# Shaping a minibinder against an MqsR toxin

The target is a type II toxin-antitoxin system MqsR family toxin from Shewanella.

Target sequence: MVTSKRKPTYNLTSIQKALKTVKTLKMTFSARRDATDLGFDDQDVISAIQSIQAKDFYKTMPSIDPSYPYQDVYKFMYKELYIYIKFQDINGSFVVSFKEV

Starting binder: ASAAARLRNAIIRARARAILRAYYDRYGPEAFARGLEYFQALLEYLDENEESEELTEETDEEALAFFIQDLQFDLDELEEEEEEEEEQ

This is the structural model for those sequences.
């Protein structure tokens, strides 16, 4: 049983404010492919991100390249899909990666 | 026309290659196939941006971040499997 988790690196509200519109959505290459396979357009992804709650926080983790910032991971249910999603602040913009679990 | 853009793309390619090599050395050839797929996607993106009038330094750095996140996503799955085994 893991009882100790670090605090989120980023404020969830800040993430959600930055990702209110599809114009600011930046997804990794595999996340775009997975979204297409699920039939999600960019607005669906934004809506999923807006539905995340603080209790959905799973962990924060370092990047493989330590010159890059930490990544925050959330796990949550959206439209009967269980989603594992990561957020990372790159130069003031959040990069989004996700998969259905 | 943009020597600076070509130099930056070359630097990004070199960083990505080094990361992929470290990934291969650490996790072995079975993990490498997906890493190569992500690397090839990055190279295609950089080639398109180098020829485009819309090439920017911000998009190149973001592309490298995408590559890093995709590589690490496979590691996240392996880490979760190890955590489950440790509960035993």
């Amino acid at each position: 049983m893991v009882t100790s988790k670090r605090k989120p690196t980023y404020n969830l509200t800040s993430i959600q404010k930055a990702l209110k519109t599809v114009k600011t959505l930046k997804m990794t290459f595999s996340a775009r492919r997975d979204a297409t396979d699920l039939g999600f357009d960019d607005q669906d992804v934004i809506s999923a991100i807006q539905s995340i709650q603080a209790k959905d926080f799973y962990k924060t983790m370092p990047s493989i390249d330590p010159s890059y910032p930490y990544q925050d991971v959330y796990k949550f249910m959206y439209k009967e899909l269980y989603i594992y999603i990561k957020f990372q602040d790159i130069n003031g913009s959040f990069v989004v990666s996700f998969k259905e679990v | 026309a943009s020597a600076a853009a070509r130099l930056r793309n070359a630097i990004i390619r070199a960083r990505a290659r080094a990361i992929l090599r470290a990934y291969y050395d650490r996790y072995g050839p079975e993990a490498f196939a997906r890493g190569l797929e992500y690397f090839q996607a990055l190279l295609e993106y950089l080639d398109e941006n180098e020829e485009s009038e819309e090439l920017t330094e911000e998009t190149d750095e973001e592309a490298l971040a995408f590559f890093i996140q995709d590589l690490q996503f496979d590691l996240d799955e392996l880490e979760e499997e190890e955590e489950e085994e440790e509960e035993q």

All structures and binding effects here are computed rather than measured, and could be mistaken.

## Helix 3 and the target's K26–F29 stretch

How does F66E+E80F rate for affinity: positive, negative or null?

Prediction: Null, most likely, so the starting binder remains the working design. On binder helix 3, E66 keeps the old ring's contacts with target T28 and V95 but loses target K26, M27 and F29. Further along, F80 settles against target Y84 and V101, possibly offsetting that loss.

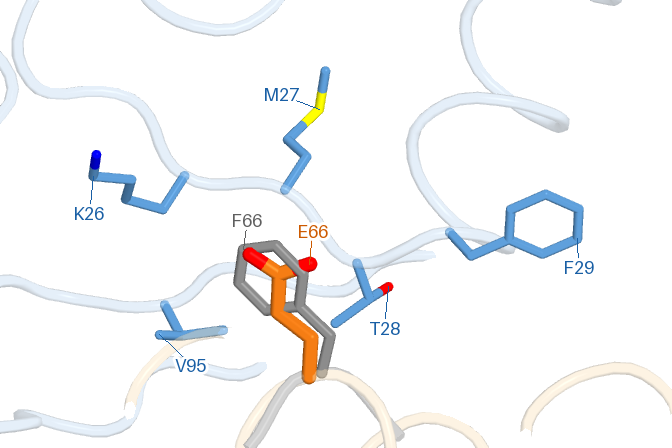
F66E beside target K26, M27, T28, F29 and V95, with the old side chain gray, the new one orange and target residues blue. Dashes in these pictures mark polar contacts in a single prediction; the text goes by what most predictions agree on, which may be fewer bonds.

What's the verdict on E62I?

Prediction: Favourable, with improved binding. Isoleucine gives up a salt bridge to target K26 but still rests against it, and also reaches target I90. This spot seems to value nonpolar contact over charge pairing. E62I joins the working design.

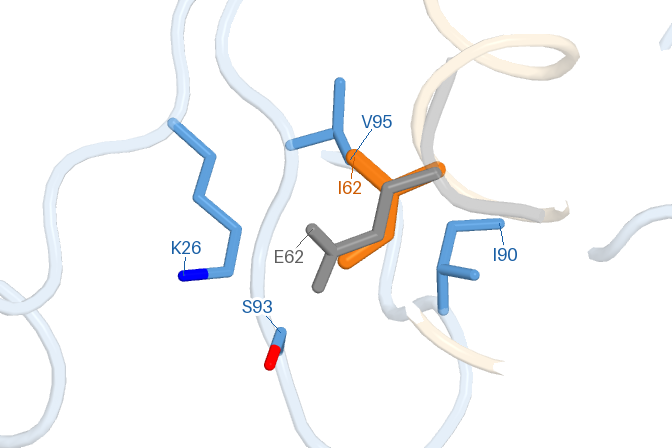
E62I with target K26, I90, S93 and V95.

Is E58Q+F66M+D76E harmful or helpful to the complex?

Prediction: Helpful, and all three are kept. Binder Q58 retains a hydrogen bond to target S93 and adds others to target N91 and the I90 backbone. Binder M66 still covers target K26 through F29, while E76 preserves the salt bridge to target K86. The new hydrogen bonds may explain the gain, but no mutation is tested alone.

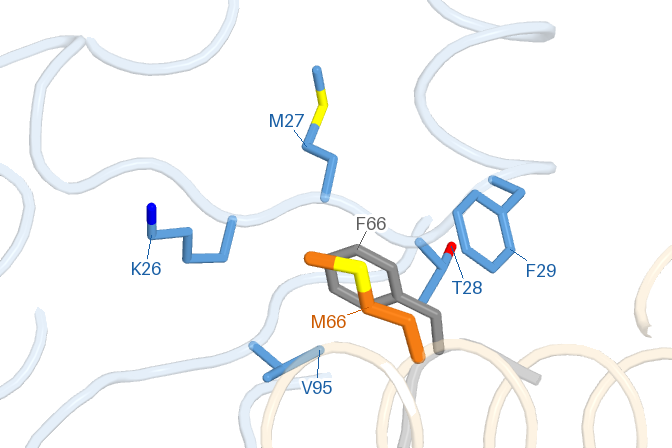
F66M with target K26, M27, T28, F29 and V95.

## Around the target's I64, Y68 and I90

What affinity change is expected for L42N+L64F+A65K?

Prediction: A large decrease. The candidate cannot be placed reliably on the target, so its contacts are unknown. In the working design, little A65 nestles against target Y68 and I90, L64 meets target Y68, and L42 on helix 2 touches target F29. Crowding from lysine or lost nonpolar contact could be responsible.

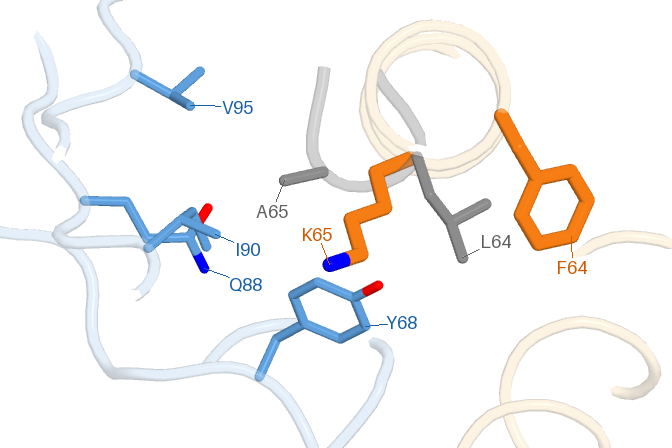
A65K+L64F laid onto the earlier pose, with target Y68, Q88, I90 and V95.

Is A1S+L75V positive, negative or null for affinity?

Prediction: Positive, most likely, and both carry forward. Binder L75 only grazes target I64, and neither V75 nor the terminal S1 touches the target consistently. The contacts don't explain this gain.

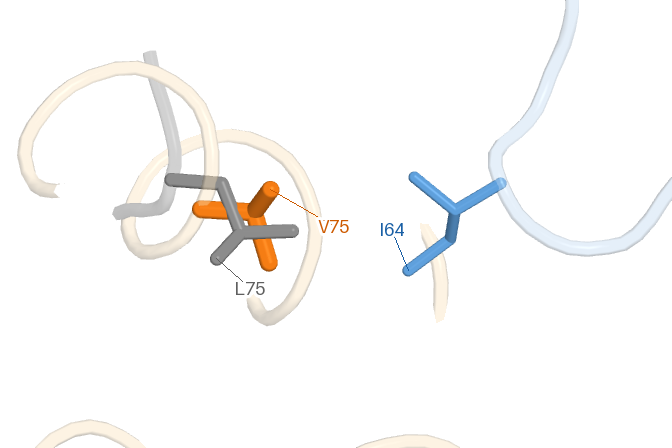
L75V with target I64.

What's the verdict on Q58R+L64K+E77D?

Prediction: Unfavourable, with weaker binding. Binder K64 leans on target Y68, and D77 pairs with target K99. However, R58 loses glutamine's hydrogen bonds to target I90 and S93, bonding instead to the target's N91 backbone. Those losses may outweigh the additions.

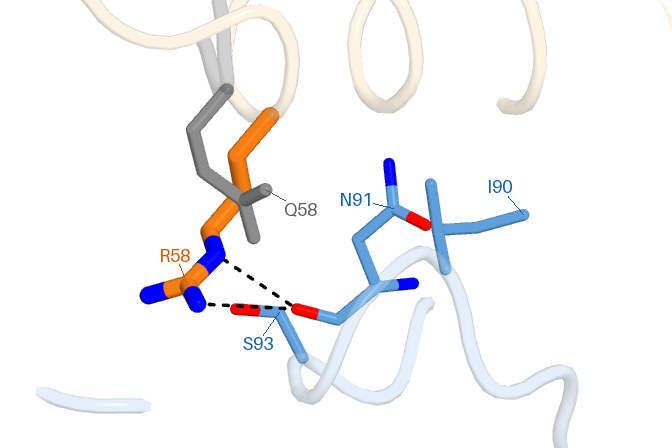
Q58R with target I90, N91 and S93.

## The middle of helix 3 and the neighbouring helices

Does I68L+F73N+D74A harm or help the complex?

Prediction: It helps, and all three enter the working design. Binder L68 adds target I64 to its contacts with target D65 and Y68. Binder N73 trades aromatic packing for hydrogen bonds to target K86 and S97, plausibly a better match for those polar groups. Position 74 makes no lasting contact either way.

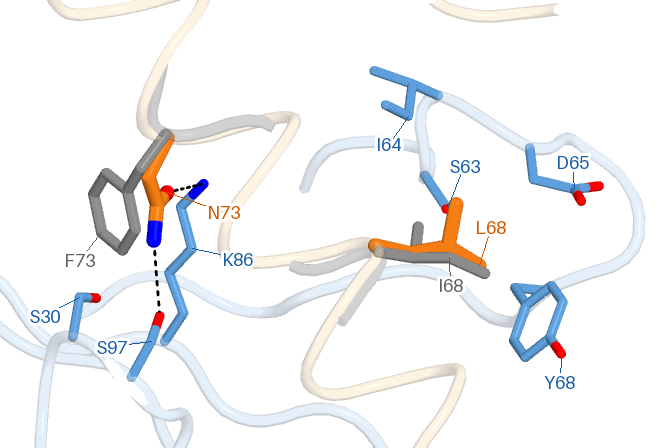
F73N+I68L with target S30, S63, I64, D65, Y68, K86 and S97.

How is affinity expected to change with D70H+E80Y?

Prediction: A large decrease. Binder D70 hydrogen bonds to the target's T28 and S30 side chains and its F29 and S30 backbone. Histidine touches the same residues without making those bonds. Position 80 barely reaches the target before or after, so losing the carboxylate is the likelier cause.

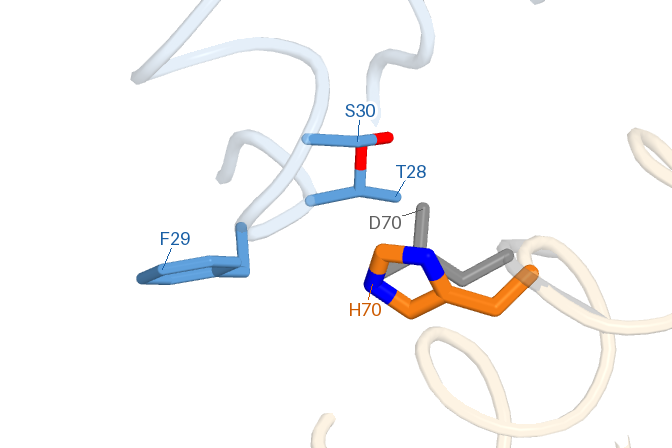
D70H with target T28, F29 and S30.

How does L68K+Q69V rate for affinity?

Prediction: Negative, most likely. Binder K68 gains a salt bridge to target D65 but lets go of target I64. Binder V69 meets target T28 and V95 but cannot make glutamine's hydrogen bonds to target Q88 and S97. Either trade could be costly.

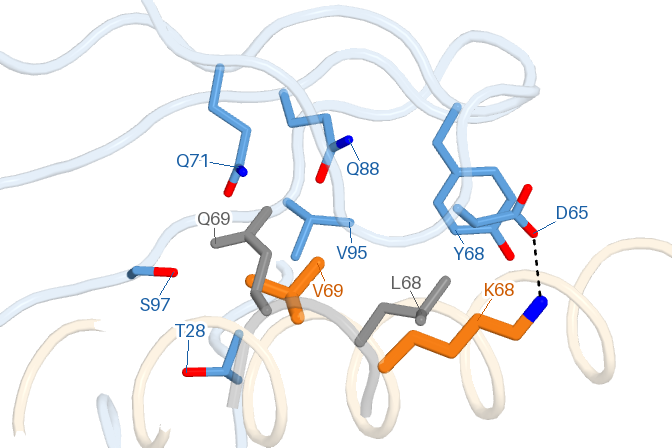
Q69V+L68K with target T28, D65, Y68, Q71, Q88, V95 and S97.

What's the verdict on R26Y+L42M?

Prediction: Unfavourable, as binding weakens. On binder helix 1, R26 hydrogen bonds to the target's I64 backbone, while L42 on helix 2 lies against target F29. Neither replacement holds a steady contact, suggesting that these flanking helices provide useful support.

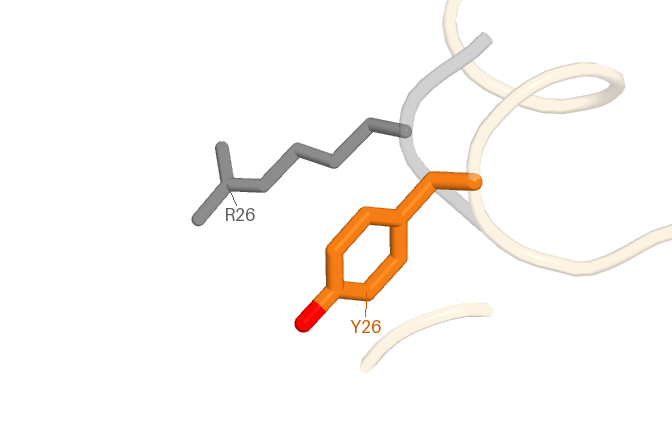
R26Y, with the old binder laid onto the new pose and no target residue close enough to draw.

Is A65D+D70V+Q72R harmful or helpful?

Prediction: Very harmful, and no dependable bound structure emerges. The mutations put a charge beside target Y68 and I90, remove the carboxylate that grips target T28 through S30, and replace a glutamine bonded to the target's P62 and I64 backbone. Any of these could contribute.

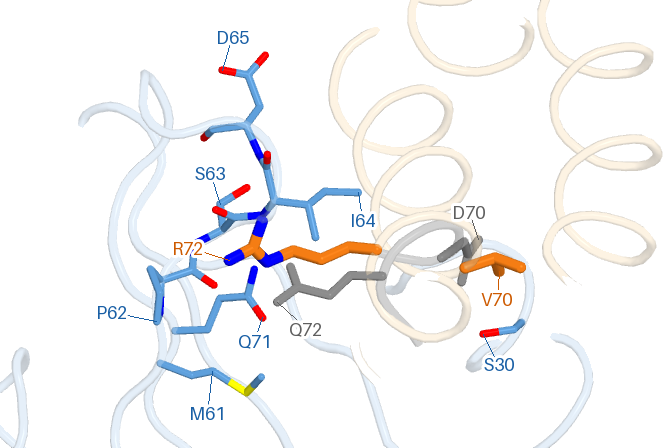
Q72R+D70V laid onto the earlier pose, with target S30, M61 through D65, and Q71.

What affinity change is expected for L68V+Q72R+E77S?

Prediction: A decrease. Binder R72 still touches target I64 but loses the hydrogen bonds to target P62, I64 and Q71. The shorter V68 reaches only target Y68, and position 77 has little contact to lose. A looser hold on this target loop probably explains the result.

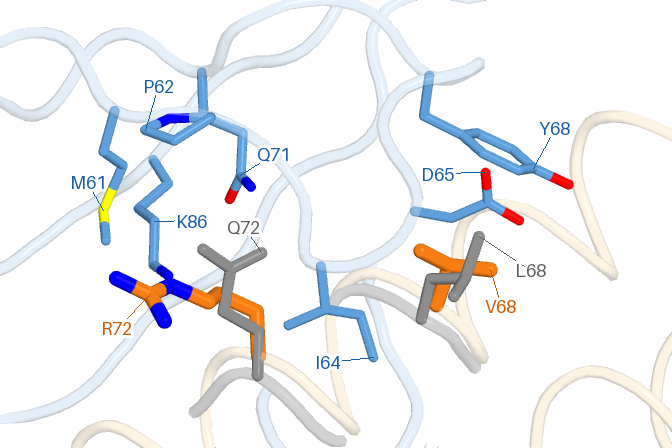
Q72R+L68V with target M61, P62, I64, D65, Y68, Q71 and K86.

## Facing the target's strands

Is Q69Y positive, negative or null for affinity?

Prediction: Strongly negative, most likely. Tyrosine spreads across target T28, Q71, K86, Q88, V95 and S97 and bonds to the target's F87 backbone. Yet glutamine's hydrogen bonds to target Q88 and S97 vanish, and binder Y23 parts from target I64. The ring may be too bulky for the binder to seat well.

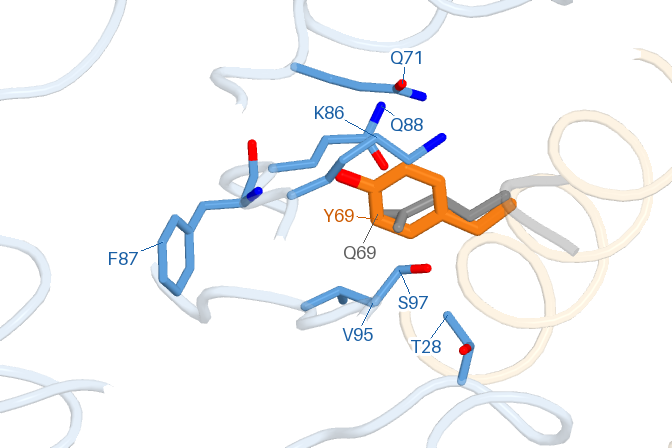
Q69Y with target T28, Q71, K86, F87, Q88, V95 and S97.

What's the verdict on E61V+I62A+D70P?

Prediction: Unfavourable, with far weaker binding and no trustworthy placement. Valine cannot reproduce binder E61's hydrogen bond to target Y68, and alanine offers less surface to target K26 and I90. Proline removes the binder's D70 carboxylate and may also distort helix 3.

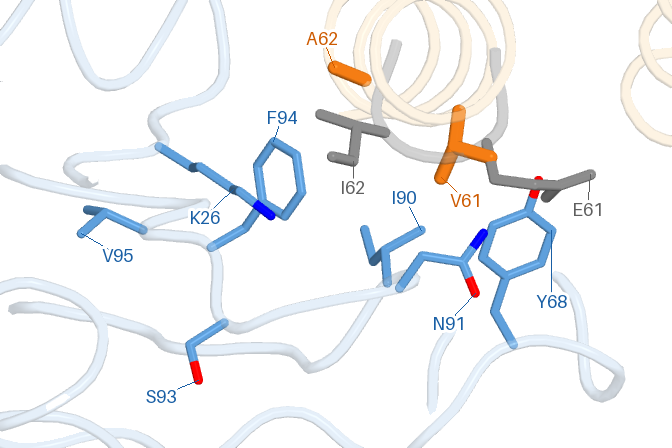
I62A+E61V with target K26, Y68, I90, N91, S93, F94 and V95.

Does A41M+Q69I harm or help the complex?

Prediction: It helps, and both are kept. Binder I69 forgoes glutamine's hydrogen bonds and fits against target T28, Q88 and V95, perhaps filling the space better than valine without tyrosine's bulk. On helix 2, M41 offers target F29 a larger nonpolar partner than alanine. Either could drive the gain.

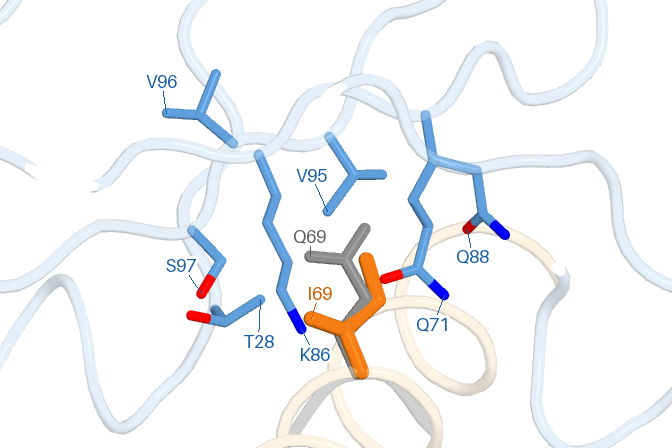
Q69I with target T28, Q71, K86, Q88, V95, V96 and S97.

## Helix 1 and the target's D65

How is affinity expected to change with L7A+I19Y?

Prediction: A decrease. Binder position 7 has no stable target contact in either form. Unlike isoleucine, Y19 touches and hydrogen bonds to target D65, but binder L68 loses that same residue and binder Y23 loses target I64. The new contact may come at its neighbours' expense.

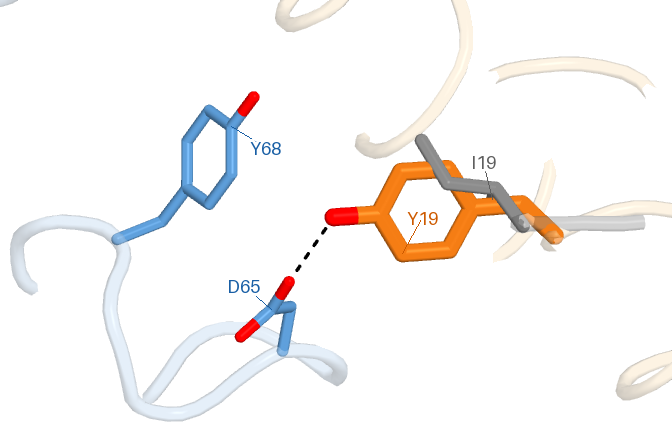
I19Y with target D65 and Y68.

## The whole interface

The best design carries A1S+A41M+E58Q+E62I+F66M+I68L+Q69I+F73N+D74A+L75V+D76E. It is predicted to be far better than the start, with a confidently modelled interface.

Final sequence: SSAAARLRNAIIRARARAILRAYYDRYGPEAFARGLEYFQMLLEYLDENEESEELTEQTDEIALAMFLIDLQNAVEELEEEEEEEEEQ

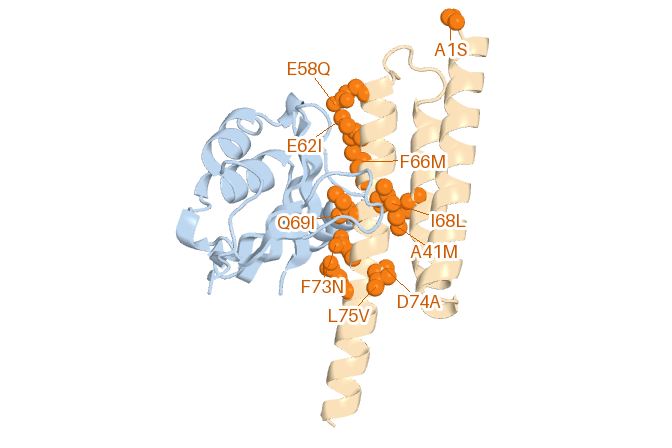
The final complex, with the target pale blue, the binder pale orange and side chains that differ from the start as orange spheres.

The predictions favour an interface carried by binder helix 3, with well-placed polar groups. Binder D70 holds target T28 through S30, and Q72 holds the target's P62–I64 loop. Every candidate replacing either fares worse, though always alongside other mutations. Amides at binder 58 and 73 and an acid at 76 complete the polar set.

Between these, the predictions favour moderate nonpolar side chains on the binder: I62, M66, L68 and I69, with a small alanine at 65. From the flanks, binder M41, L42 and Y45 cover target F29, while binder Y23, R26 and Y27 engage target I64.

They disfavour tyrosine at binder position 69 and, less certainly, charge at 65 or proline at 70. Extra contacts are no guarantee of better predicted binding, especially when they displace existing ones.